Antibody Fv design against an Acinetobacter addiction module antidote protein

The binder covered a mostly polar, charged patch of the Acinetobacter addiction module antidote protein, made up of short helical stretches and the loops beside them. All structures here were model-generated, and effects on binding were predicted by scoring them, with nothing measured.

Target sequence: MNKFDESKYINDEDSLLDYLEAIFEEADNDQNIILSGLSEVSKSIGIKKISEKTQLDRTHLYRAIKEDSNPTLSTFLKILDSLDLSLRVTRK

Starting Fv: VH: QVQLVQSGAEVKKPGSSVKVSCKASGYTFTDYQMNWVRQAPGQGLEWMGWIFPEDSDTYYNPKFKGRVTITADKSTSTAYMELSSLRSEDTAVYYCARLDNLHYEHYWGQGTTVTVSS VL: DIVMTQSPDSLAVSLGERATINCRSSQSLEDSDGDNNLEWYQQKPGQPPKLLIYKASTRFSGVPDRFSGSGSGTDFTLTISSLQAEDVAVYYCFHDDDLPPTFGGGTKVEIK

In silico complex, binder last:
Amino acid sequence: MNKFDESKYINDEDSLLDYLEAIFEEADNDQNIILSGLSEVSKSIGIKKISEKTQLDRTHLYRAIKEDSNPTLSTFLKILDSLDLSLRVTRK
Amino acid sequence: QVQLVQSGAEVKKPGSSVKVSCKASGYTFTDYQMNWVRQAPGQGLEWMGWIFPEDSDTYYNPKFKGRVTITADKSTSTAYMELSSLRSEDTAVYYCARLDNLHYEHYWGQGTTVTVSS
Amino acid sequence: DIVMTQSPDSLAVSLGERATINCRSSQSLEDSDGDNNLEWYQQKPGQPPKLLIYKASTRFSGVPDRFSGSGSGTDFTLTISSLQAEDVAVYYCFHDDDLPPTFGGGTKVEIK
């Protein structure tokens, strides 16, 4: 029995996180670009899953990641942590 | 033993303002949004707005057109709702409520009757 | 705004008989996980509302099994299979999955 493309399936979540890393790298600290990318990836992974990991209900999460939002640093970091991501500072 | 305890009944004249308090206990106040809902006599429930106490971020029902202001004091675990330019149709019971959609453990204050009369 | 329309506005039912309350939303309340994010509240005179049903069909803890919720998408029903005297109340549907959260207009249930 031929398998579906395992490399693509195995990397679907990893591909989303790689995409988010690329967005963060290219955003040059533009908050709207960063939050838009976070929104796209969060919705693809599942808002319900992130809600459970962060203990923020869906209303809080949608408000935090919507266009032109300004979430607290605490909320932003909780979302990254739920995706198994952390911040690192690099020099330009 | 979550509790939401609201301030007492108020009688106000048209054109004035009212500020209702809601003191939360039994949970981490900053972890949940706080909602305000009112109910005019013999009428249905009307959602007014919410606040996220962690950052004081708010959203208001456009029906109130800037007459409502919701605030929170983290040090006292107390939310406030102020309604300005009062009219007779603002006579209602005003509730605070924790209405999360993660665990659905909902809690309501006892209600505060606000009467607006000449 | 999502408009929540309840019917009927009021209904009178004999003790032990079935009461049926309908709620229609102006757009689907079904999320990408297949959950229908609709809630039902009961409010007795002089009391704040109490949650009965969440996610359209899940009874909240302590709610008697004579209360059941059904429906999906835009059409939802609360059923009280055998009305009791203590069920005299106003019933509201509610959503908070989009801004602003909204209640239905309510359905008053009385003993015939």

Numbering runs sequentially along each chain. Binder residues are marked VH or VL, and unmarked residues belong to the target. At the start, CDR-H2 lay over Thr59, His60, Arg63, Thr72 and Ser74, CDR-H3 ran along the stretch from Ser51 to Thr59, and VL faced Lys48 and Arg58. Each variant was made from, and compared with, the best design so far, called the incumbent.

1. VH Y104D was predicted to impair binding. VH Tyr104, in CDR-H3, had only grazed Arg58, and the variant could not be placed on the target with confidence. Although an aspartate might seem a natural partner for arginine, the ring may have been more useful in supporting the loop.

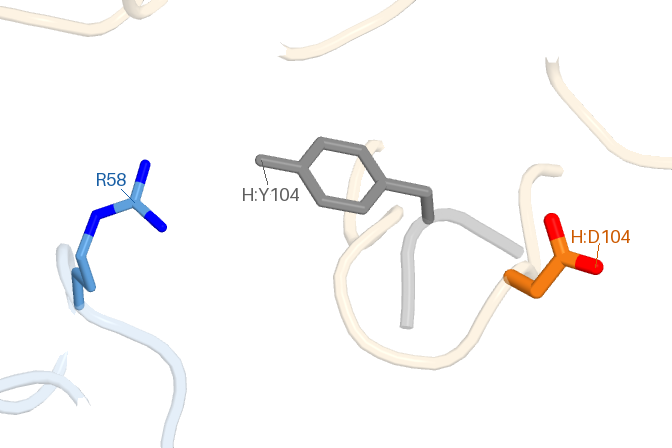
VH Y104D near Arg58, overlaid on the earlier design's pose, with the old side chain gray, the new one orange and target residues blue. Only one of the repeated predictions is pictured each time, with dashes for its possible hydrogen bonds; only those that persist from model to model count as bonds in the text.

2. VH D100H/N101E was far less likely to bind, by the model. In CDR-H3, VH Asp100 had lain at the edge of Asp57, while VH Asn101 had hydrogen-bonded to Asp57, Thr59 and the Arg58 backbone. No reliable pose emerged. A glutamate beside Asp57 could be repelled, but the two edits were not separated.

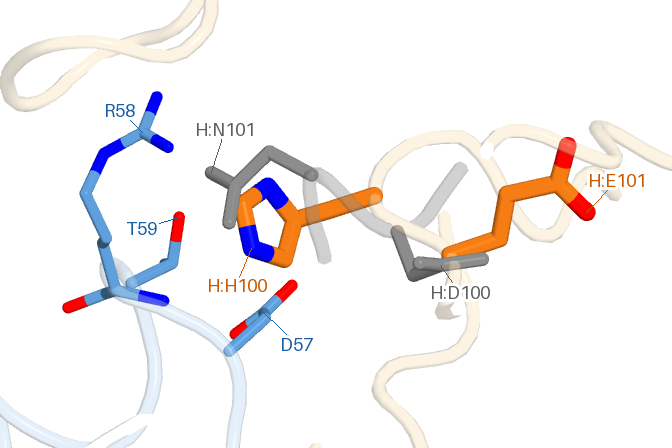
VH D100H/N101E overlaid on the earlier design's pose, with Asp57, Arg58 and Thr59.

3. VH Y104S was computed to be strongly unfavorable, and its binding mode was uncertain. The tyrosine's marginal contact with Arg58 does not explain so large an effect. Since both aspartate and serine fared poorly, the position probably needs bulk, perhaps to hold CDR-H3 in shape.

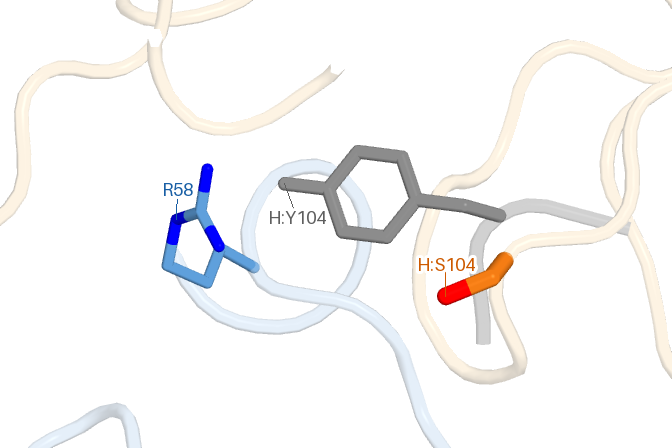
VH Y104S beside Arg58, superimposed on the earlier design's pose.

4. With VL D33N, the Fv was expected to be a much weaker binder. VL Asp33, in CDR-L1, had only brushed Lys48, and the variant had no dependable pose. Asparagine keeps the shape but removes the charge, so attraction to the lysine may have mattered even without close contact.

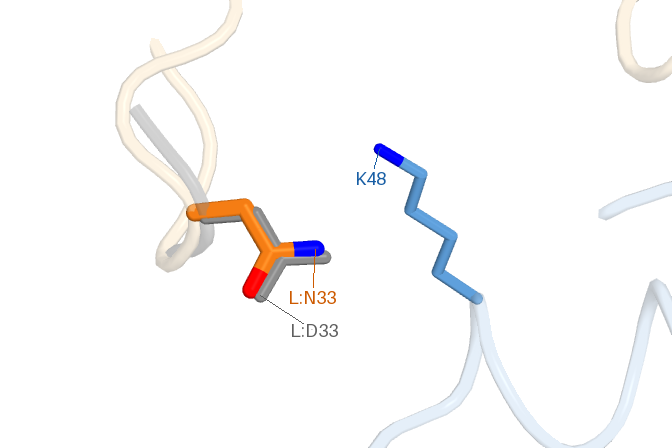
VL D33N near Lys48, superimposed on the earlier design's pose.

5. VH F52H/D57E was inferior by the score. In CDR-H2, VH Phe52 had packed against Thr59, His60 and Arg63, and VH Asp57 had formed a salt bridge with Arg63. The model found no convincing placement for the variant. Either the smaller, more polar ring or the longer acid could have upset the fit.

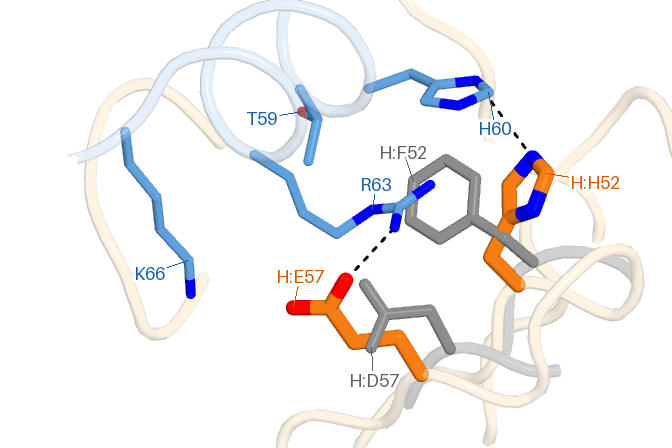
VH F52H/D57E with target residues Thr59, His60, Arg63 and Lys66.

6. VH D55G/D100L was predicted to impair binding severely, leaving no trustworthy pose. VH Asp55 had rested against Thr72, and VH Asp100 had made little contact with the target's Asp57. Glycine removes a side chain and may loosen CDR-H2, while leucine puts a hydrophobic group near a charge. Either could have been responsible.

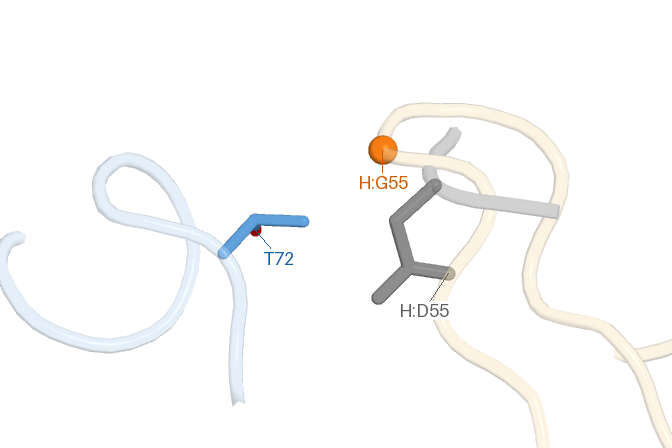
VH D55G with target residue Thr72.

7. VH N101T made binding much less likely, by the model. The asparagine had packed against Asp57 and Arg58 within a web of hydrogen bonds extending to Thr59, whereas the threonine variant could not be docked with confidence. A short, branched side chain probably cannot reproduce the reach and bonding pattern of an amide.

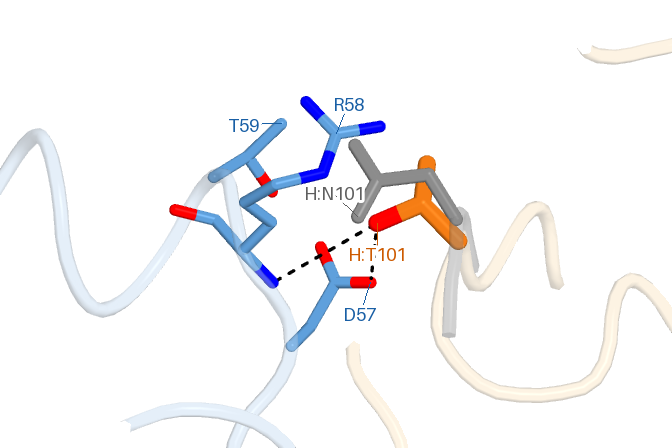
VH N101T with Asp57, Arg58 and Thr59.

8. VH H103E/H106Y was markedly inferior by the score. Of these CDR-H3 residues, VH His103 had hydrogen-bonded to Gln55 and VH His106 had made no lasting target contact. The new pose was unreliable. An added acid might be unwelcome near Glu52 and Asp57, though the tyrosine could equally have disturbed the loop.

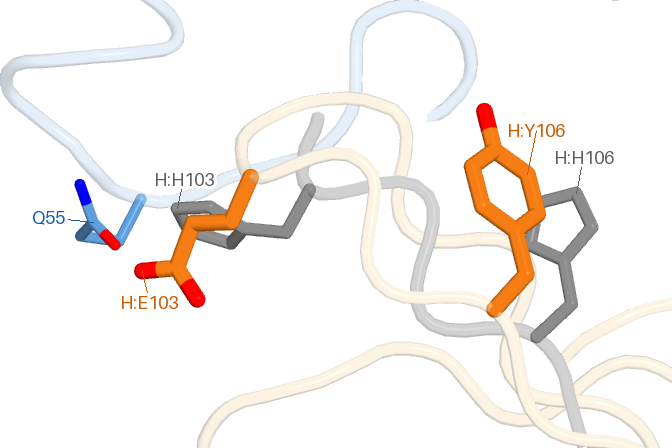
VH H103E/H106Y with target residue Gln55.

9. VH N101D/VL N37W was expected to be a weaker binder. Both asparagines had packed against Arg58, with VL Asn37 hydrogen-bonding to it and VH Asn101 bonding to its backbone and its two neighbors. No clear pose replaced this arrangement. Aspartate lacks the amide's hydrogen-bond donor and tryptophan might crowd the arginine, but neither was tested alone.

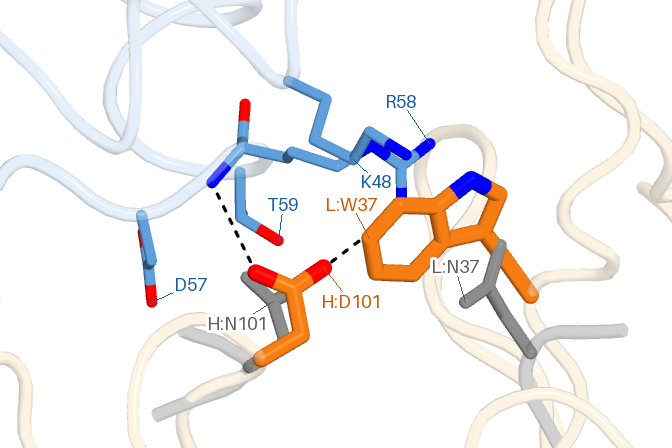
VH N101D/VL N37W with Lys48, Asp57, Arg58 and Thr59.

10. VH F52Y was predicted to improve binding and became the incumbent. The phenylalanine had packed against Thr59, His60 and Arg63. The tyrosine lay against Leu56 and His60 and hydrogen-bonded to Lys78, suggesting that the hydroxyl added a polar anchor while the ring continued to pack. Nearby, VH Trp50 gained contact with His60, VH Tyr59 settled against Arg63, and VH Asp55 hydrogen-bonded to Thr72. The gain came despite lost hydrogen bonds from VH Gln33 to Asp57 and from VH Asn101 to Thr59, and lost packing of VH Leu102 against Asp57.

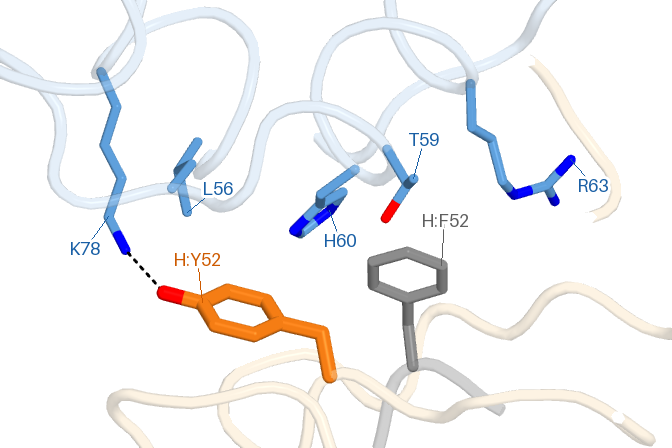
VH F52Y with Leu56, Thr59, His60, Arg63 and Lys78.

11. VH Y59N/VL D96A was computed to be highly unfavorable. In the incumbent, VH Tyr59 packed against Arg63, and VL Asp96, in CDR-L3, held Arg58 through a salt bridge and a hydrogen bond from its own backbone. The variant's placement was uncertain. Each edit removed a side chain suited to arginine, one aromatic and one acidic, and their shares of the loss are unknown.

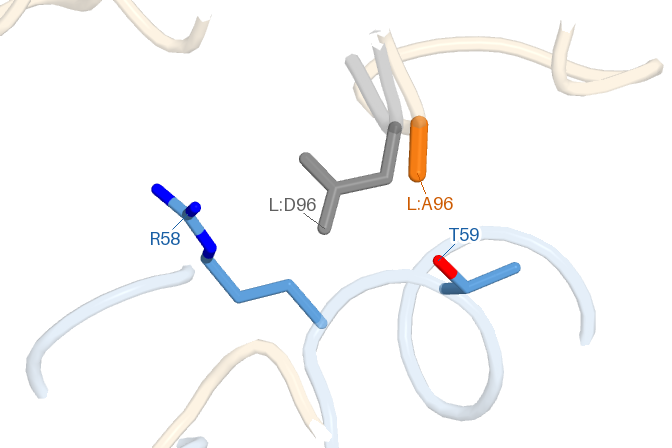
VL D96A with target residues Arg58 and Thr59.

12. VH L102Y left predicted binding about the same, so the incumbent stayed. The tyrosine kept the leucine's packing against Ser51, Glu52 and Gln55, and added contact with Leu56 and a hydrogen bond to the Gln55 backbone. VH Gln33 also gained bonds to Asp57 and His60. However, VH Trp50 lost contact with Arg63, VH His103 lost its bond to Gln55, and VL Asp96 lost its backbone bond to Arg58. The gains and losses apparently canceled.

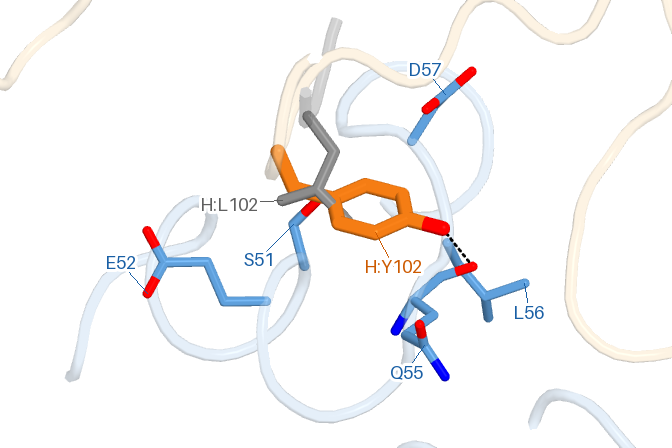
VH L102Y with Ser51, Glu52, Gln55, Leu56 and Asp57.

13. VH N101Q/VL D97G was superior by the score and was carried forward. Like the asparagine, VH Gln101 packed against Asp57 and Arg58 and bonded to the Arg58 backbone, while the bond to Asp57 now came from its own backbone. It also hydrogen-bonded to both the backbone and side chain of Thr59, plausibly because the longer amide reached farther. VL Asp97 had formed a salt bridge with Arg58 at the start, but in the incumbent it only skimmed Arg58 and Tyr62, as did the glycine. Elsewhere, VH Tyr104 gained a hydrogen bond to Arg58 and VH His103 lost its bond to Gln55. The contacts point to the glutamine, but neither edit was isolated.

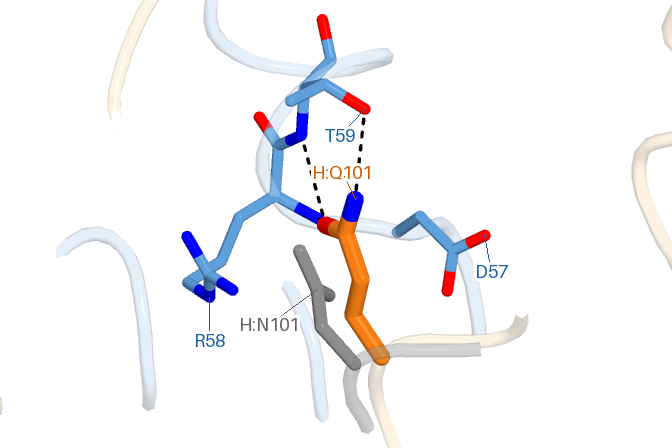
VH N101Q with Asp57, Arg58 and Thr59.

14. VH Y59M was expected to give a far weaker binder. The tyrosine had packed against Arg63, which the methionine scarcely reached. VH Gln33 gained a bond to the His60 backbone, and VH Asp100 came close to the like-charged Asp57. Together with the asparagine in variant 11, this suggests that Arg63 is best met here by a flat aromatic ring.

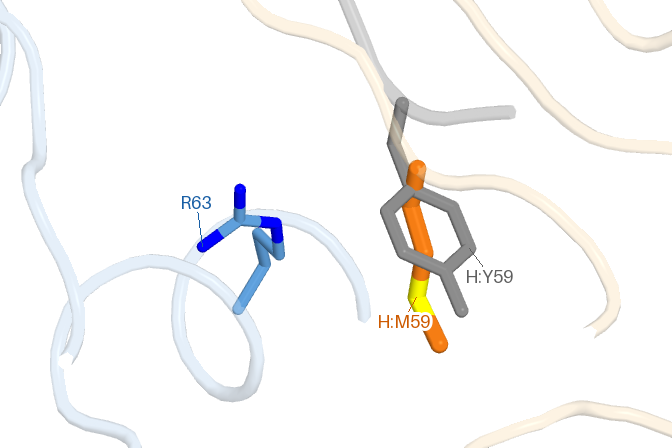
VH Y59M with target residue Arg63.

15. VH Y32H/H103K was computed to be favorable and replaced the incumbent. VH position 32, in CDR-H1, had no persistent target contact before or after. VH His103 had retained only a faint contact with Gln55, and the lysine made no stable one. The only new feature was VH Asp100 lying near the target's Asp57, a pairing of like charges, so the contacts do not explain the gain. Longer-range electrostatics or loop shape could be involved, through either edit.

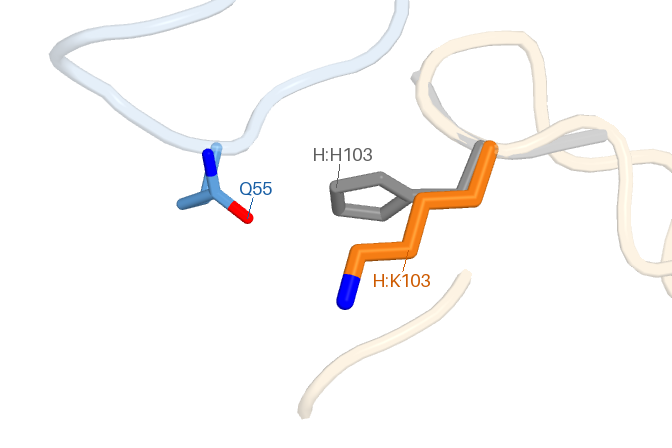
VH H103K with target residue Gln55.

The best design overall was variant 15, carrying VH Y32H/F52Y/N101Q/H103K and VL D97G. It was expected to be a much stronger binder than the starting Fv, and its interface was modelled with confidence.

Final Fv: VH: QVQLVQSGAEVKKPGSSVKVSCKASGYTFTDHQMNWVRQAPGQGLEWMGWIYPEDSDTYYNPKFKGRVTITADKSTSTAYMELSSLRSEDTAVYYCARLDQLKYEHYWGQGTTVTVSS VL: DIVMTQSPDSLAVSLGERATINCRSSQSLEDSDGDNNLEWYQQKPGQPPKLLIYKASTRFSGVPDRFSGSGSGTDFTLTISSLQAEDVAVYYCFHDGDLPPTFGGGTKVEIK

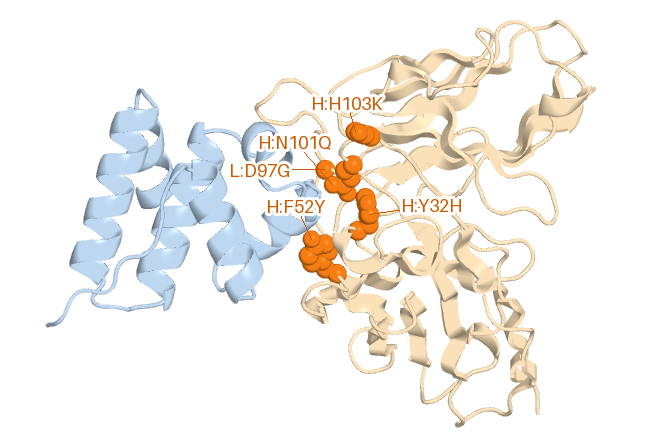
The whole final complex, with the target pale blue, the binder pale orange and side chains that differ from the start as orange spheres.

On this target, the predictions favor aromatic and acidic side chains around the basic residues. In CDR-H2, that means tyrosine at VH 52 to pack against Leu56 and His60 and bond to Lys78, with VH Trp50, VH Tyr59 and VH Asp57 gathered around Arg63. VH Glu54 and VH Asp55 supply polar contacts to Ser74, Lys78 and Thr72. On the VL side, Arg58 is met by VL Asp96 and VL Asn37, and Lys48 by VL Asp33 and VL Asp35.

In CDR-H3, the predictions favor a neutral amide at VH 101 to hydrogen-bond along the stretch from Asp57 to Thr59, with glutamine in the best design. VH 102 accepts leucine or tyrosine against Ser51, Glu52 and Gln55, and VH 104 appears to need its bulky tyrosine near Arg58.

They argue against threonine at VH 101, small residues at VH 104, giving up the ring at VH 59, and neutralizing VL Asp33. New acids in CDR-H3 also appeared only in variants predicted to bind less well, though mostly alongside a second edit. Even a residue with little direct contact could be costly to replace.